# Side-chain replacements in a minibinder against a DUF3067 protein

The target was a DUF3067 domain-containing protein from Cyanobacteriota.

Target sequence: MTGKELHQLLLDRWGYSYGLQLRRTQGKIFLQIMWKYLEQASFPMDEGEYFSHLDEVASYLVALGAAEAIAQTIRETREKPRLGKAVSIPIELGARASEWFPD

Starting binder sequence: SPSFPQLFLDFLRESGNESARRLYDWFMERGFDPEKYESDEDAFYDFLEQAYEFIYERDPSFAQFLVDSLRVYNEEPDLVEEFLSNFQ

Predicted starting complex, target first:
């Protein structure tokens, strides 16, 4: 999975270049799909920054072994990012979490 | 107890804040309908997302307060009235 492929997933599912964020809370990691999108005046990144960020997020999803599961969840979810209500997808860290955090 | 659309409308009307007043006037001009939004959540979010863009151009901090208010309502609805009452 590349940042371009991740972007295409968002476009195919919702038609918008939504902002993405990896969040850690209560010992879990989530991919959050935010309601603001690139073409919106209020969006905090320019186009170059946005695609660089998507490449970074996609790289993390691959490293965590979560890229295919996230892609499938995006395709199947009935939720849409809304004001004050991100689409939050938990990332399972099972055996791969042990490899990343051996302690 | 009042619905969140009605609570937020009342807050905007009564706040005394300049941006809250501008947003209230915008709501009335556009036909904000608390009763509709109690049963049509998509219409509510569609309305508020347009409201966000309107107020963001005028007061980005108040636009963020709108986002935070909805987050509190969605995550901790029992605290939303207190959250609104703490606004200056």
């Amino acid at each position: 999975m590349t940042g371009k492929e991740l972007h295409q997933l968002l476009l195919d599912r919702w038609g918008y270049s939504y902002g993405l964020q990896l969040r850690r809370t209560q010992g879990k990691i989530f991919l959050q799909i935010m309601w603001k999108y690139l073409e919106q005046a209020s969006f905090p990144m320019d186009e170059g920054e946005y695609f660089s960020h998507l490449d970074e997020v996609a790289s993390y999803l691959v490293a965590l072994g979560a890229a295919e599961a996230i892609a499938q969840t995006i395709r199947e979810t009935r939720e849409k990012p809304r004001l004050g209500k991100a689409v939050s997808i938990p990332i399972e860290l099972g055996a791969r979490a042990s490899e990343w955090f051996p302690d | 107890s009042p619905s969140f659309p009605q609570l937020f409308l009342d807050f905007l009307r009564e706040s005394g804040n300049e941006s809250a007043r501008r947003l209230y006037d915008w709501f009335m001009e556009r036909g904000f309908d608390p009763e509709k939004y109690e049963s049509d959540e998509d219409a509510f979010y569609d309305f508020l997302e347009q409201a966000y863009e309107f107020i963001y151009e005028r007061d980005p901090s108040f636009a963020q307060f709108l986002v935070d208010s909805l987050r509190v309502y969605n995550e901790e609805p029992d605290l939303v009235e207190e959250f609104l009452s703490n606004f200056q």

All structures and binding effects were predicted computationally, and none was measured.

## 1. Tyrosine 45 to arginine

The first mutant changed tyrosine 45 to arginine in binder helix 4, where the ring had rested against target Arg82 and Leu83. The predicted effect was strongly negative, and the starting design remained the incumbent. No reliable complex emerged, plausibly because an aromatic surface had given way to a positive charge beside Arg82.

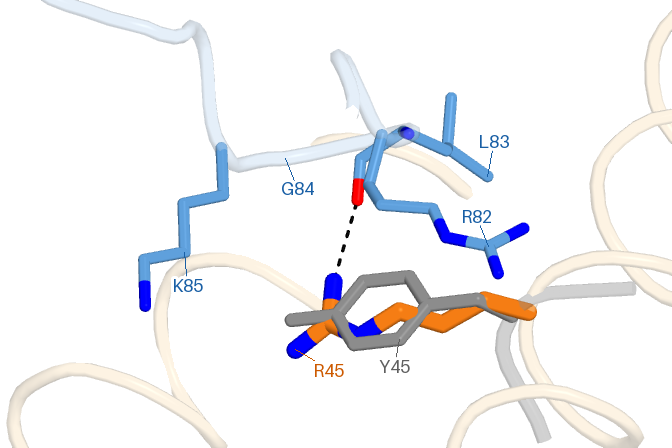
Tyrosine 45 to arginine near target Arg82 and Leu83, with the old side chain gray, the new one orange and target residues blue. Dashes in these pictures mark polar contacts in a single prediction; the text follows the consensus of the predictions, so the two can differ.

## 2. Glutamate 41 to lysine

Changing glutamate 41 to lysine reversed the charge of a helix 4 residue that grazed target Lys85. Predicted binding was essentially unchanged, so the incumbent stayed. The lysine made no lasting target contact, suggesting that this position contributed little in the starting design.

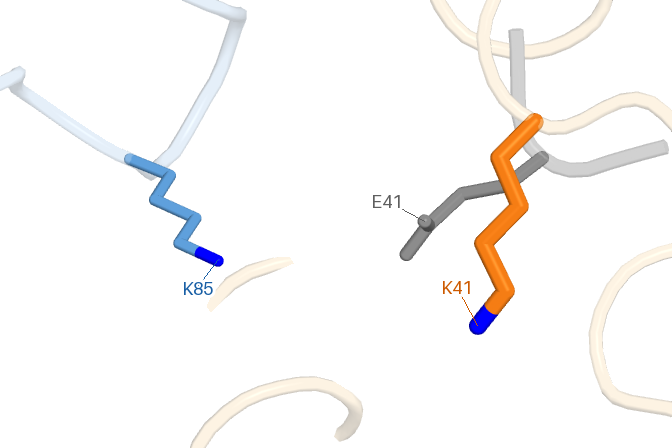
Glutamate 41 to lysine, beside target Lys85.

## 3. Leucine 48 to methionine and tyrosine 56 to histidine

Two helix 4 replacements came together: leucine 48 to methionine and tyrosine 56 to histidine. The leucine had brushed target Leu83, while the tyrosine lay against target Ser42. This mutant was predicted to bind better and became the incumbent.

Both new side chains only skimmed those same partners, but binder Asn74, in helix 5, gained a hydrogen bond to the target's Gly84 backbone and contact with its Lys85. A small shift in the binder's seating may have helped, though neither replacement could be credited alone.

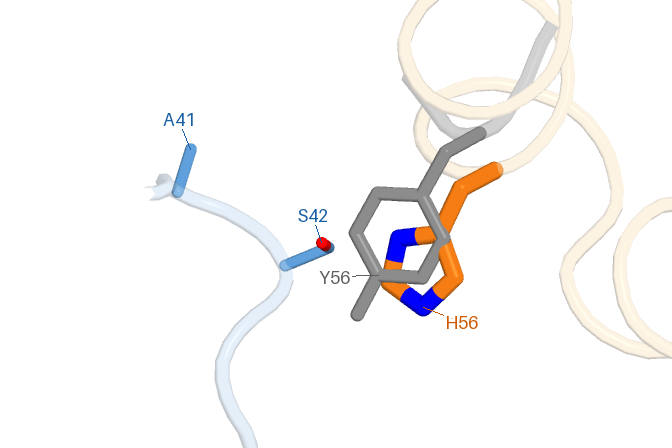
Tyrosine 56 to histidine, near target Ala41 and Ser42.

## 4. Tyrosine 45 to leucine and glutamate 53 to methionine

This mutant combined tyrosine 45 to leucine with glutamate 53 to methionine, both in helix 4. The tyrosine had leaned on target Arg82, and the glutamate had hydrogen-bonded to target Gln40 and Ser42. The pair was predicted to diminish binding sharply and was dropped. The binder could not be placed with confidence; losing the ring, the hydrogen bonds or both may have been responsible.

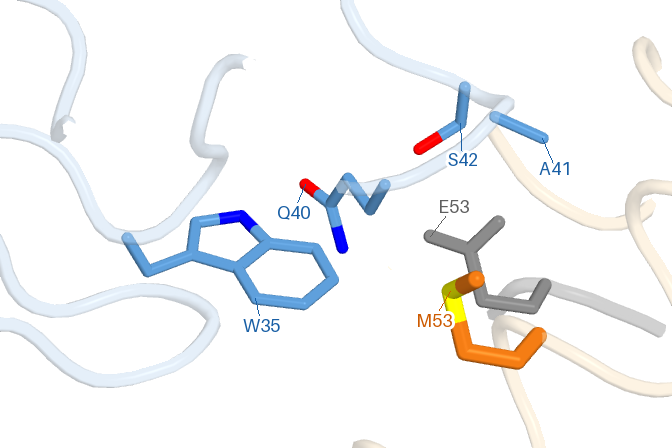
Glutamate 53 to methionine, with target Trp35, Gln40, Ala41 and Ser42.

## 5. Aspartate 46 to glutamine

Aspartate 46, a helix 4 salt-bridge partner of target Arg82, was changed to glutamine. The mutant was predicted to bind worse and was set aside. The glutamine found no stable partner, and binder Glu49 lost its links to Arg82 and the target's Leu83 backbone. Binder Glu41 switched from target Lys85 to Arg82, and binder Tyr45 reached Leu83, apparently without compensating. The aspartate's charge probably helped position Arg82 for neighboring interactions.

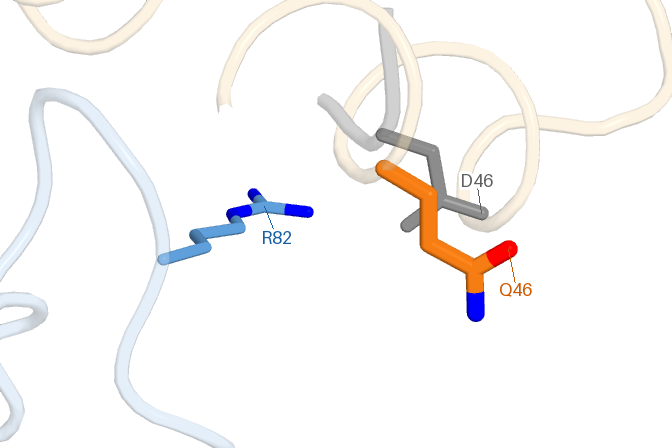
Aspartate 46 to glutamine, beside target Arg82.

## 6. Arginine 71 to histidine

In helix 5, arginine 71 to histidine altered a residue in glancing contact with target Gly84. The predicted effect was neutral, leaving the incumbent in place. Histidine touched Gly84 just as lightly, consistent with a peripheral position.

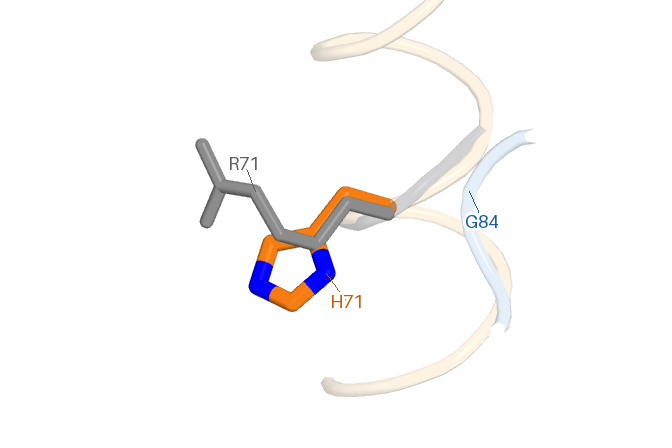
Arginine 71 to histidine, near target Gly84.

## 7. Glutamate 49 to tryptophan

Helix 4 next received the replacement of glutamate 49 to tryptophan. The glutamate had nestled against target Trp35 and Leu83, formed a salt bridge with target Arg82 and hydrogen-bonded to the Leu83 backbone. The mutant was predicted to bind far worse and was discarded. Its bound arrangement was uncertain, but a bulky, neutral indole seemed unlikely to reproduce the carboxylate's interactions.

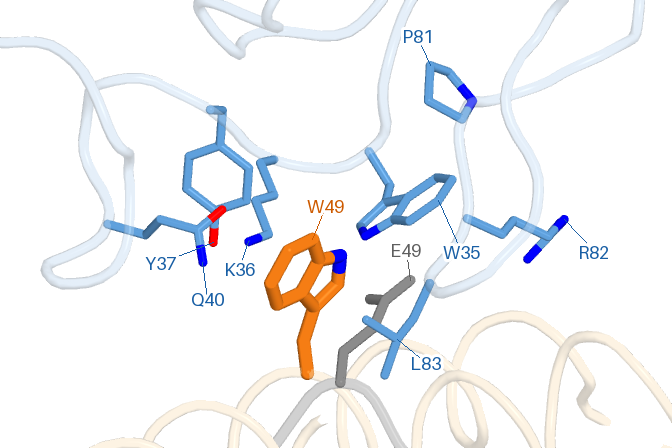
Glutamate 49 to tryptophan, among target Trp35, Gln40, Arg82 and Leu83.

## 8. Leucine 70 to methionine

Leucine 70, which sat against target Leu83 from helix 5, was changed to methionine. This was predicted to boost binding and was carried forward. Methionine kept the same partner, so the contacts alone did not explain the gain; its flexible chain may have fitted there more comfortably than leucine.

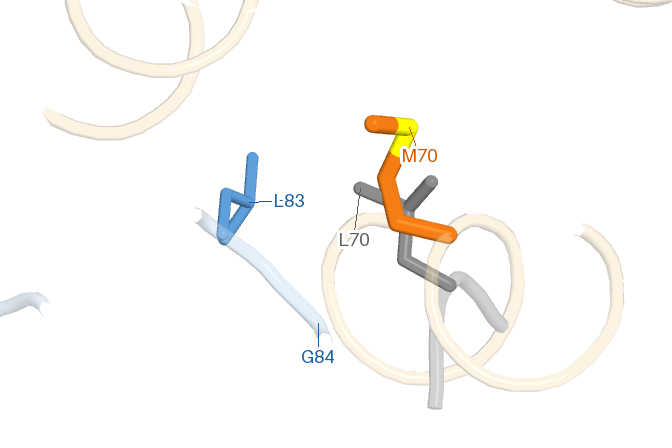
Leucine 70 to methionine, with target Leu83 and Gly84.

## 9. Glutamate 49 to glutamine

Glutamate 49 to glutamine neutralized the binder side chain that engaged target Trp35, Arg82 and Leu83. The predicted effect was strongly negative, and the incumbent stood. Glutamine lay against Trp35 and hydrogen-bonded to its backbone and to target Gln40, abandoning Arg82 and Leu83. Binder Asp46 also lost its bridge to Arg82, while binder Val67 moved from Leu83 to Trp35. Since glutamine is nearly the same size, the carboxylate itself appeared to matter.

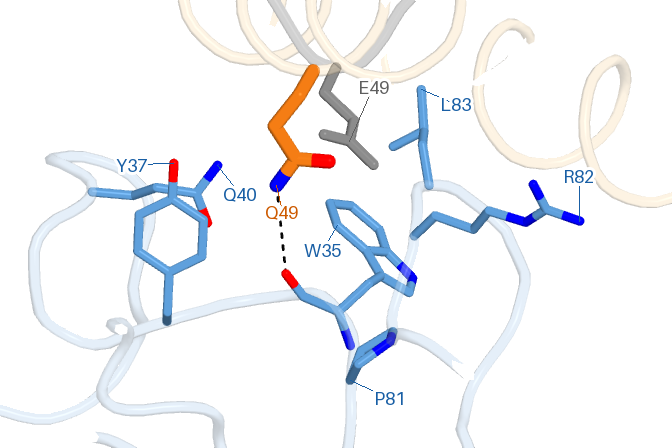
Glutamate 49 to glutamine, near target Trp35, Gln40, Arg82 and Leu83.

## 10. Glutamate 49 to methionine

Glutamate 49 to methionine put a nonpolar chain where the binder's acid had met target Trp35, Arg82 and Leu83. Predicted to bind worse, the mutant was not kept. Methionine preserved packing with Trp35 and Leu83 but neither polar link, and binder Asp46 again released Arg82. Binder Val67 shifted to Trp35, and binder Asn74 traded the target's Gly84 backbone for that of Leu83. The retained packing may explain why the penalty was milder than with glutamine.

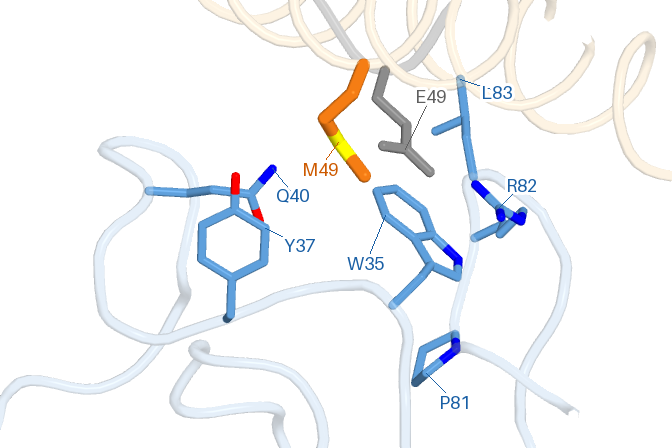
Glutamate 49 to methionine, with target Trp35, Arg82 and Leu83.

## 11. Arginine 22 to alanine

Arginine 22 to alanine shortened a helix 2 side chain that had no persistent target contact. Predicted binding hardly moved, and the incumbent was retained. Alanine made no lasting contact either, as expected away from the interface.

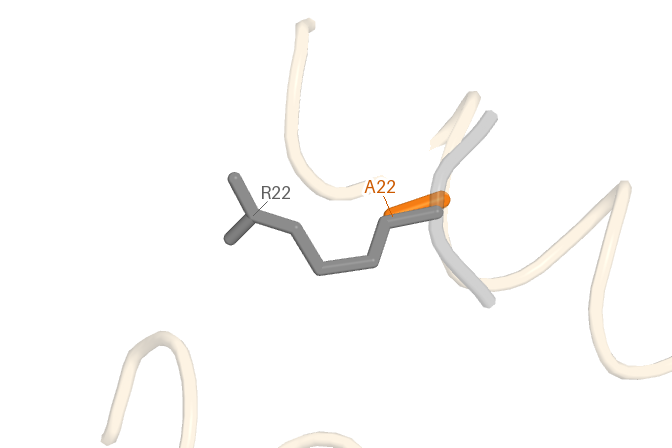
Arginine 22 to alanine, with no target residue close enough to be drawn.

## 12. Valine 67 to serine

Valine 67 to serine placed a small polar group in helix 5, where the valine had pressed against target Leu83. The replacement was predicted to boost binding greatly and joined the incumbent. Serine only brushed target Leu83 and Gly84, so no new bond accounted for the gain. Removing a branched side chain perhaps gave this target loop room to settle.

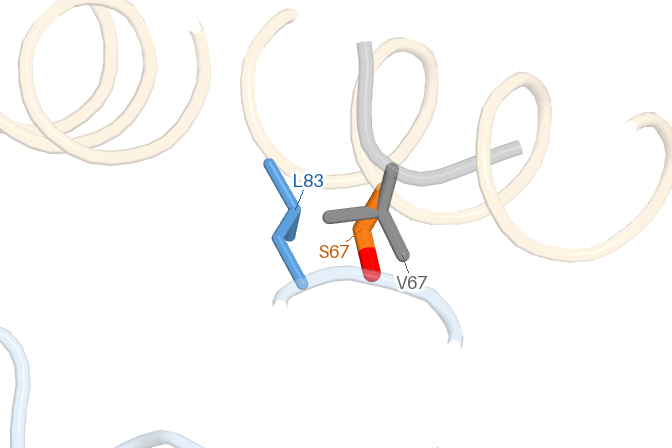
Valine 67 to serine, beside target Leu83.

## 13. Glutamate 53 to arginine

Binder glutamate 53 was changed to arginine. It had rested on target Gln40 and hydrogen-bonded to that residue and to target Ser42, including the serine's backbone. The predicted effect was negative, so glutamate stayed. Arginine lost these interactions and merely grazed target Trp35, probably because a long hydrogen-bond donor could not stand in for an acceptor.

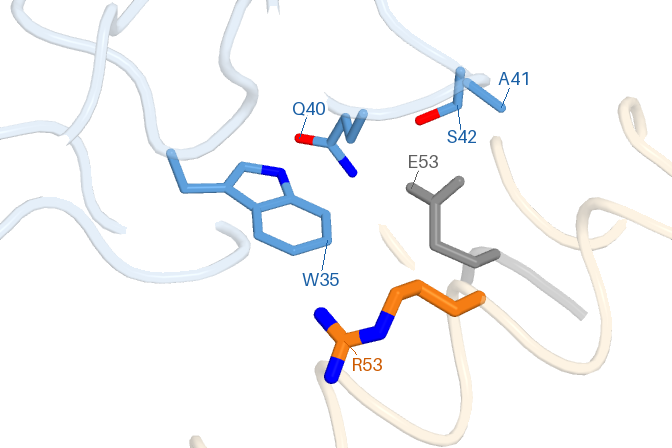
Glutamate 53 to arginine, near target Trp35, Gln40 and Ser42.

## 14. Methionine 70 to valine

Methionine 70 to valine shortened a binder side chain lying against target Leu83. The mutant was predicted to bind about as well as the incumbent, which was kept. Valine contacted target Leu83 and Gly84, and binder Ser67 settled against Leu83, possibly offsetting the shorter reach.

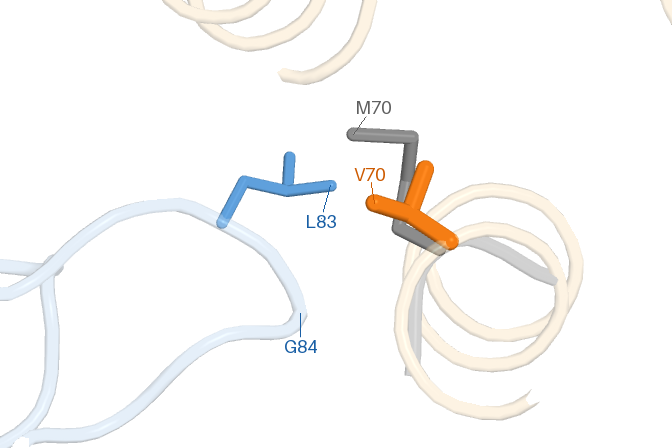
Methionine 70 to valine, with target Leu83 and Gly84.

## 15. Methionine 48 to leucine and arginine 71 to serine

Methionine 48 to leucine was paired with arginine 71 to serine; the old binder residues had skimmed target Leu83 and Gly84, respectively. The predicted effect was negligible, and neither was adopted. Both light contacts persisted, and binder Leu66 gained contact with Leu83. The tolerated return to leucine hinted, without proving it, that binder His56 had mattered more in the third mutant.

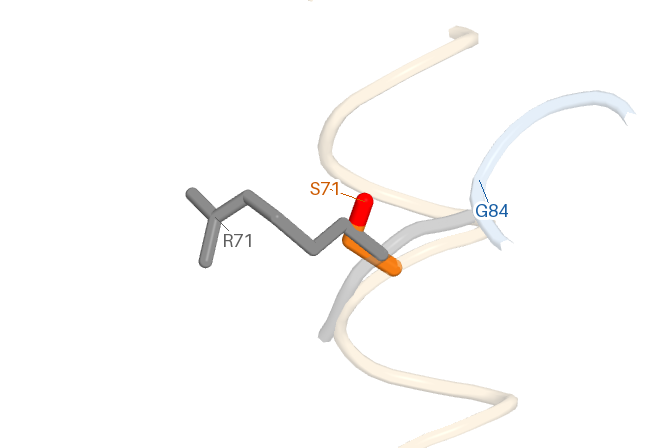
Arginine 71 to serine, beside target Gly84.

## 16. Glutamate 49 to valine

Glutamate 49 to valine introduced a short, branched residue at the binder's contact with target Trp35, Arg82 and Leu83. It was predicted to diminish binding severely and was rejected. Valine made only faint contact with target Trp35, Tyr37, Gln40 and Leu83. Binder Glu41 and Asp46 lost their bridges to target Lys85 and Arg82, although binder Glu53 and Asn74 gained hydrogen bonds to the target backbone. Valine seemed to lack both the necessary reach and the charge.

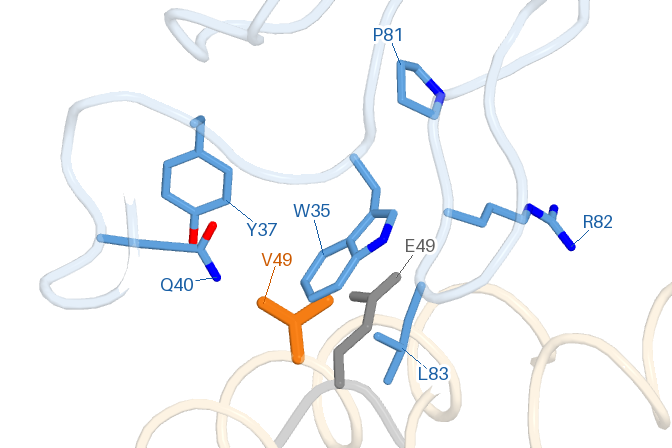
Glutamate 49 to valine, among target Trp35, Tyr37, Gln40 and Leu83.

## 17. Glutamate 49 to arginine

Glutamate 49 to arginine reversed the binder charge that paired with target Arg82 beside Trp35 and Leu83. This mutant was predicted to bind far worse, and the incumbent held. Arginine lay along target Trp35, Tyr37 and Gln40, hydrogen-bonding to Gln40 and the Trp35 backbone. Binder Asn74 gained a bond to the Leu83 backbone, but the salt bridges of binder Glu41 and Asp46 disappeared. The new contacts apparently could not make up for the disrupted charge pairing.

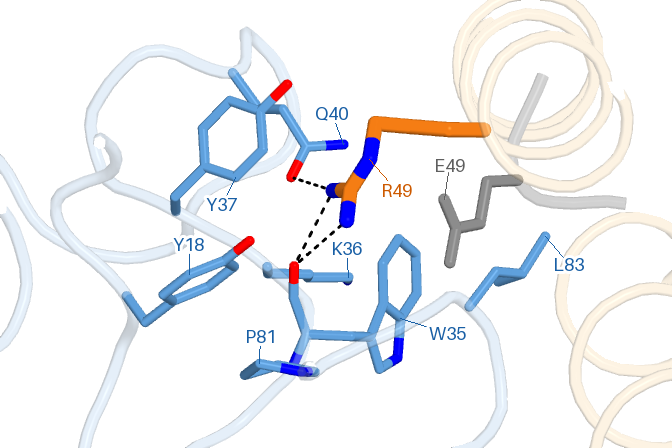
Glutamate 49 to arginine, near target Trp35, Tyr37, Gln40 and Leu83.

## 18. Arginine 71 to isoleucine

Arginine 71 to isoleucine placed a hydrophobic residue where the binder lightly touched target Gly84. Predicted binding stayed level, and the replacement was not retained. Isoleucine sat more firmly against Gly84, suggesting that extra packing at this edge offered little.

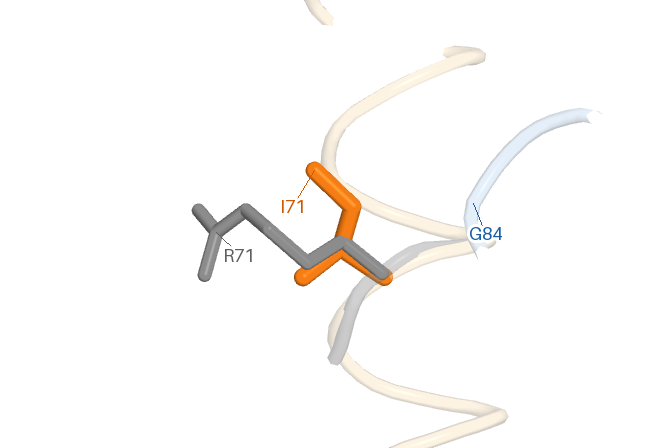
Arginine 71 to isoleucine, beside target Gly84.

## The final design and what the predictions favored

The best design was mutant 12, carrying leucine 48 to methionine, tyrosine 56 to histidine, valine 67 to serine and leucine 70 to methionine. It was predicted to bind far better than the start, with a confidently modelled interface.

Final binder sequence: SPSFPQLFLDFLRESGNESARRLYDWFMERGFDPEKYESDEDAFYDFMEQAYEFIHERDPSFAQFLSDSMRVYNEEPDLVEEFLSNFQ

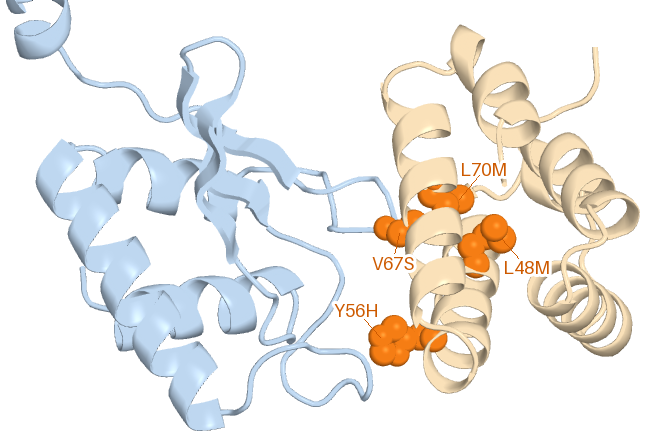
The final complex, with the target pale blue, the binder pale orange and side chains that differ from the start as orange spheres.

The predictions favored an acidic helix 4 facing the target's loops. Binder Asp42, Asp46 and Glu49 formed salt bridges with target Arg82, with the binder's aromatic Tyr45 alongside. Position 49 called for glutamate, which combined charge, packing and backbone hydrogen bonding as no tested alternative did. Glutamate was also favored at binder position 53, facing target Gln40 and Ser42. Binder Tyr52 contacted target Trp35, Lys36 and Leu83, and binder Asn74 engaged target Gly84 and Lys85, though these, like Asp42, were never varied.

Around target Leu83, the predictions preferred a small serine at binder position 67 and methionine at 70, where valine did comparably once the serine was present. Binder His56, beside target Ser42, was favored together with Met48, while positions 22, 41 and 71 tolerated the replacements tried. The changes to avoid, by these predictions, were removing the binder's negative charge at 46 or 49, putting arginine at 45 or 53, and combining leucine at 45 with methionine at 53.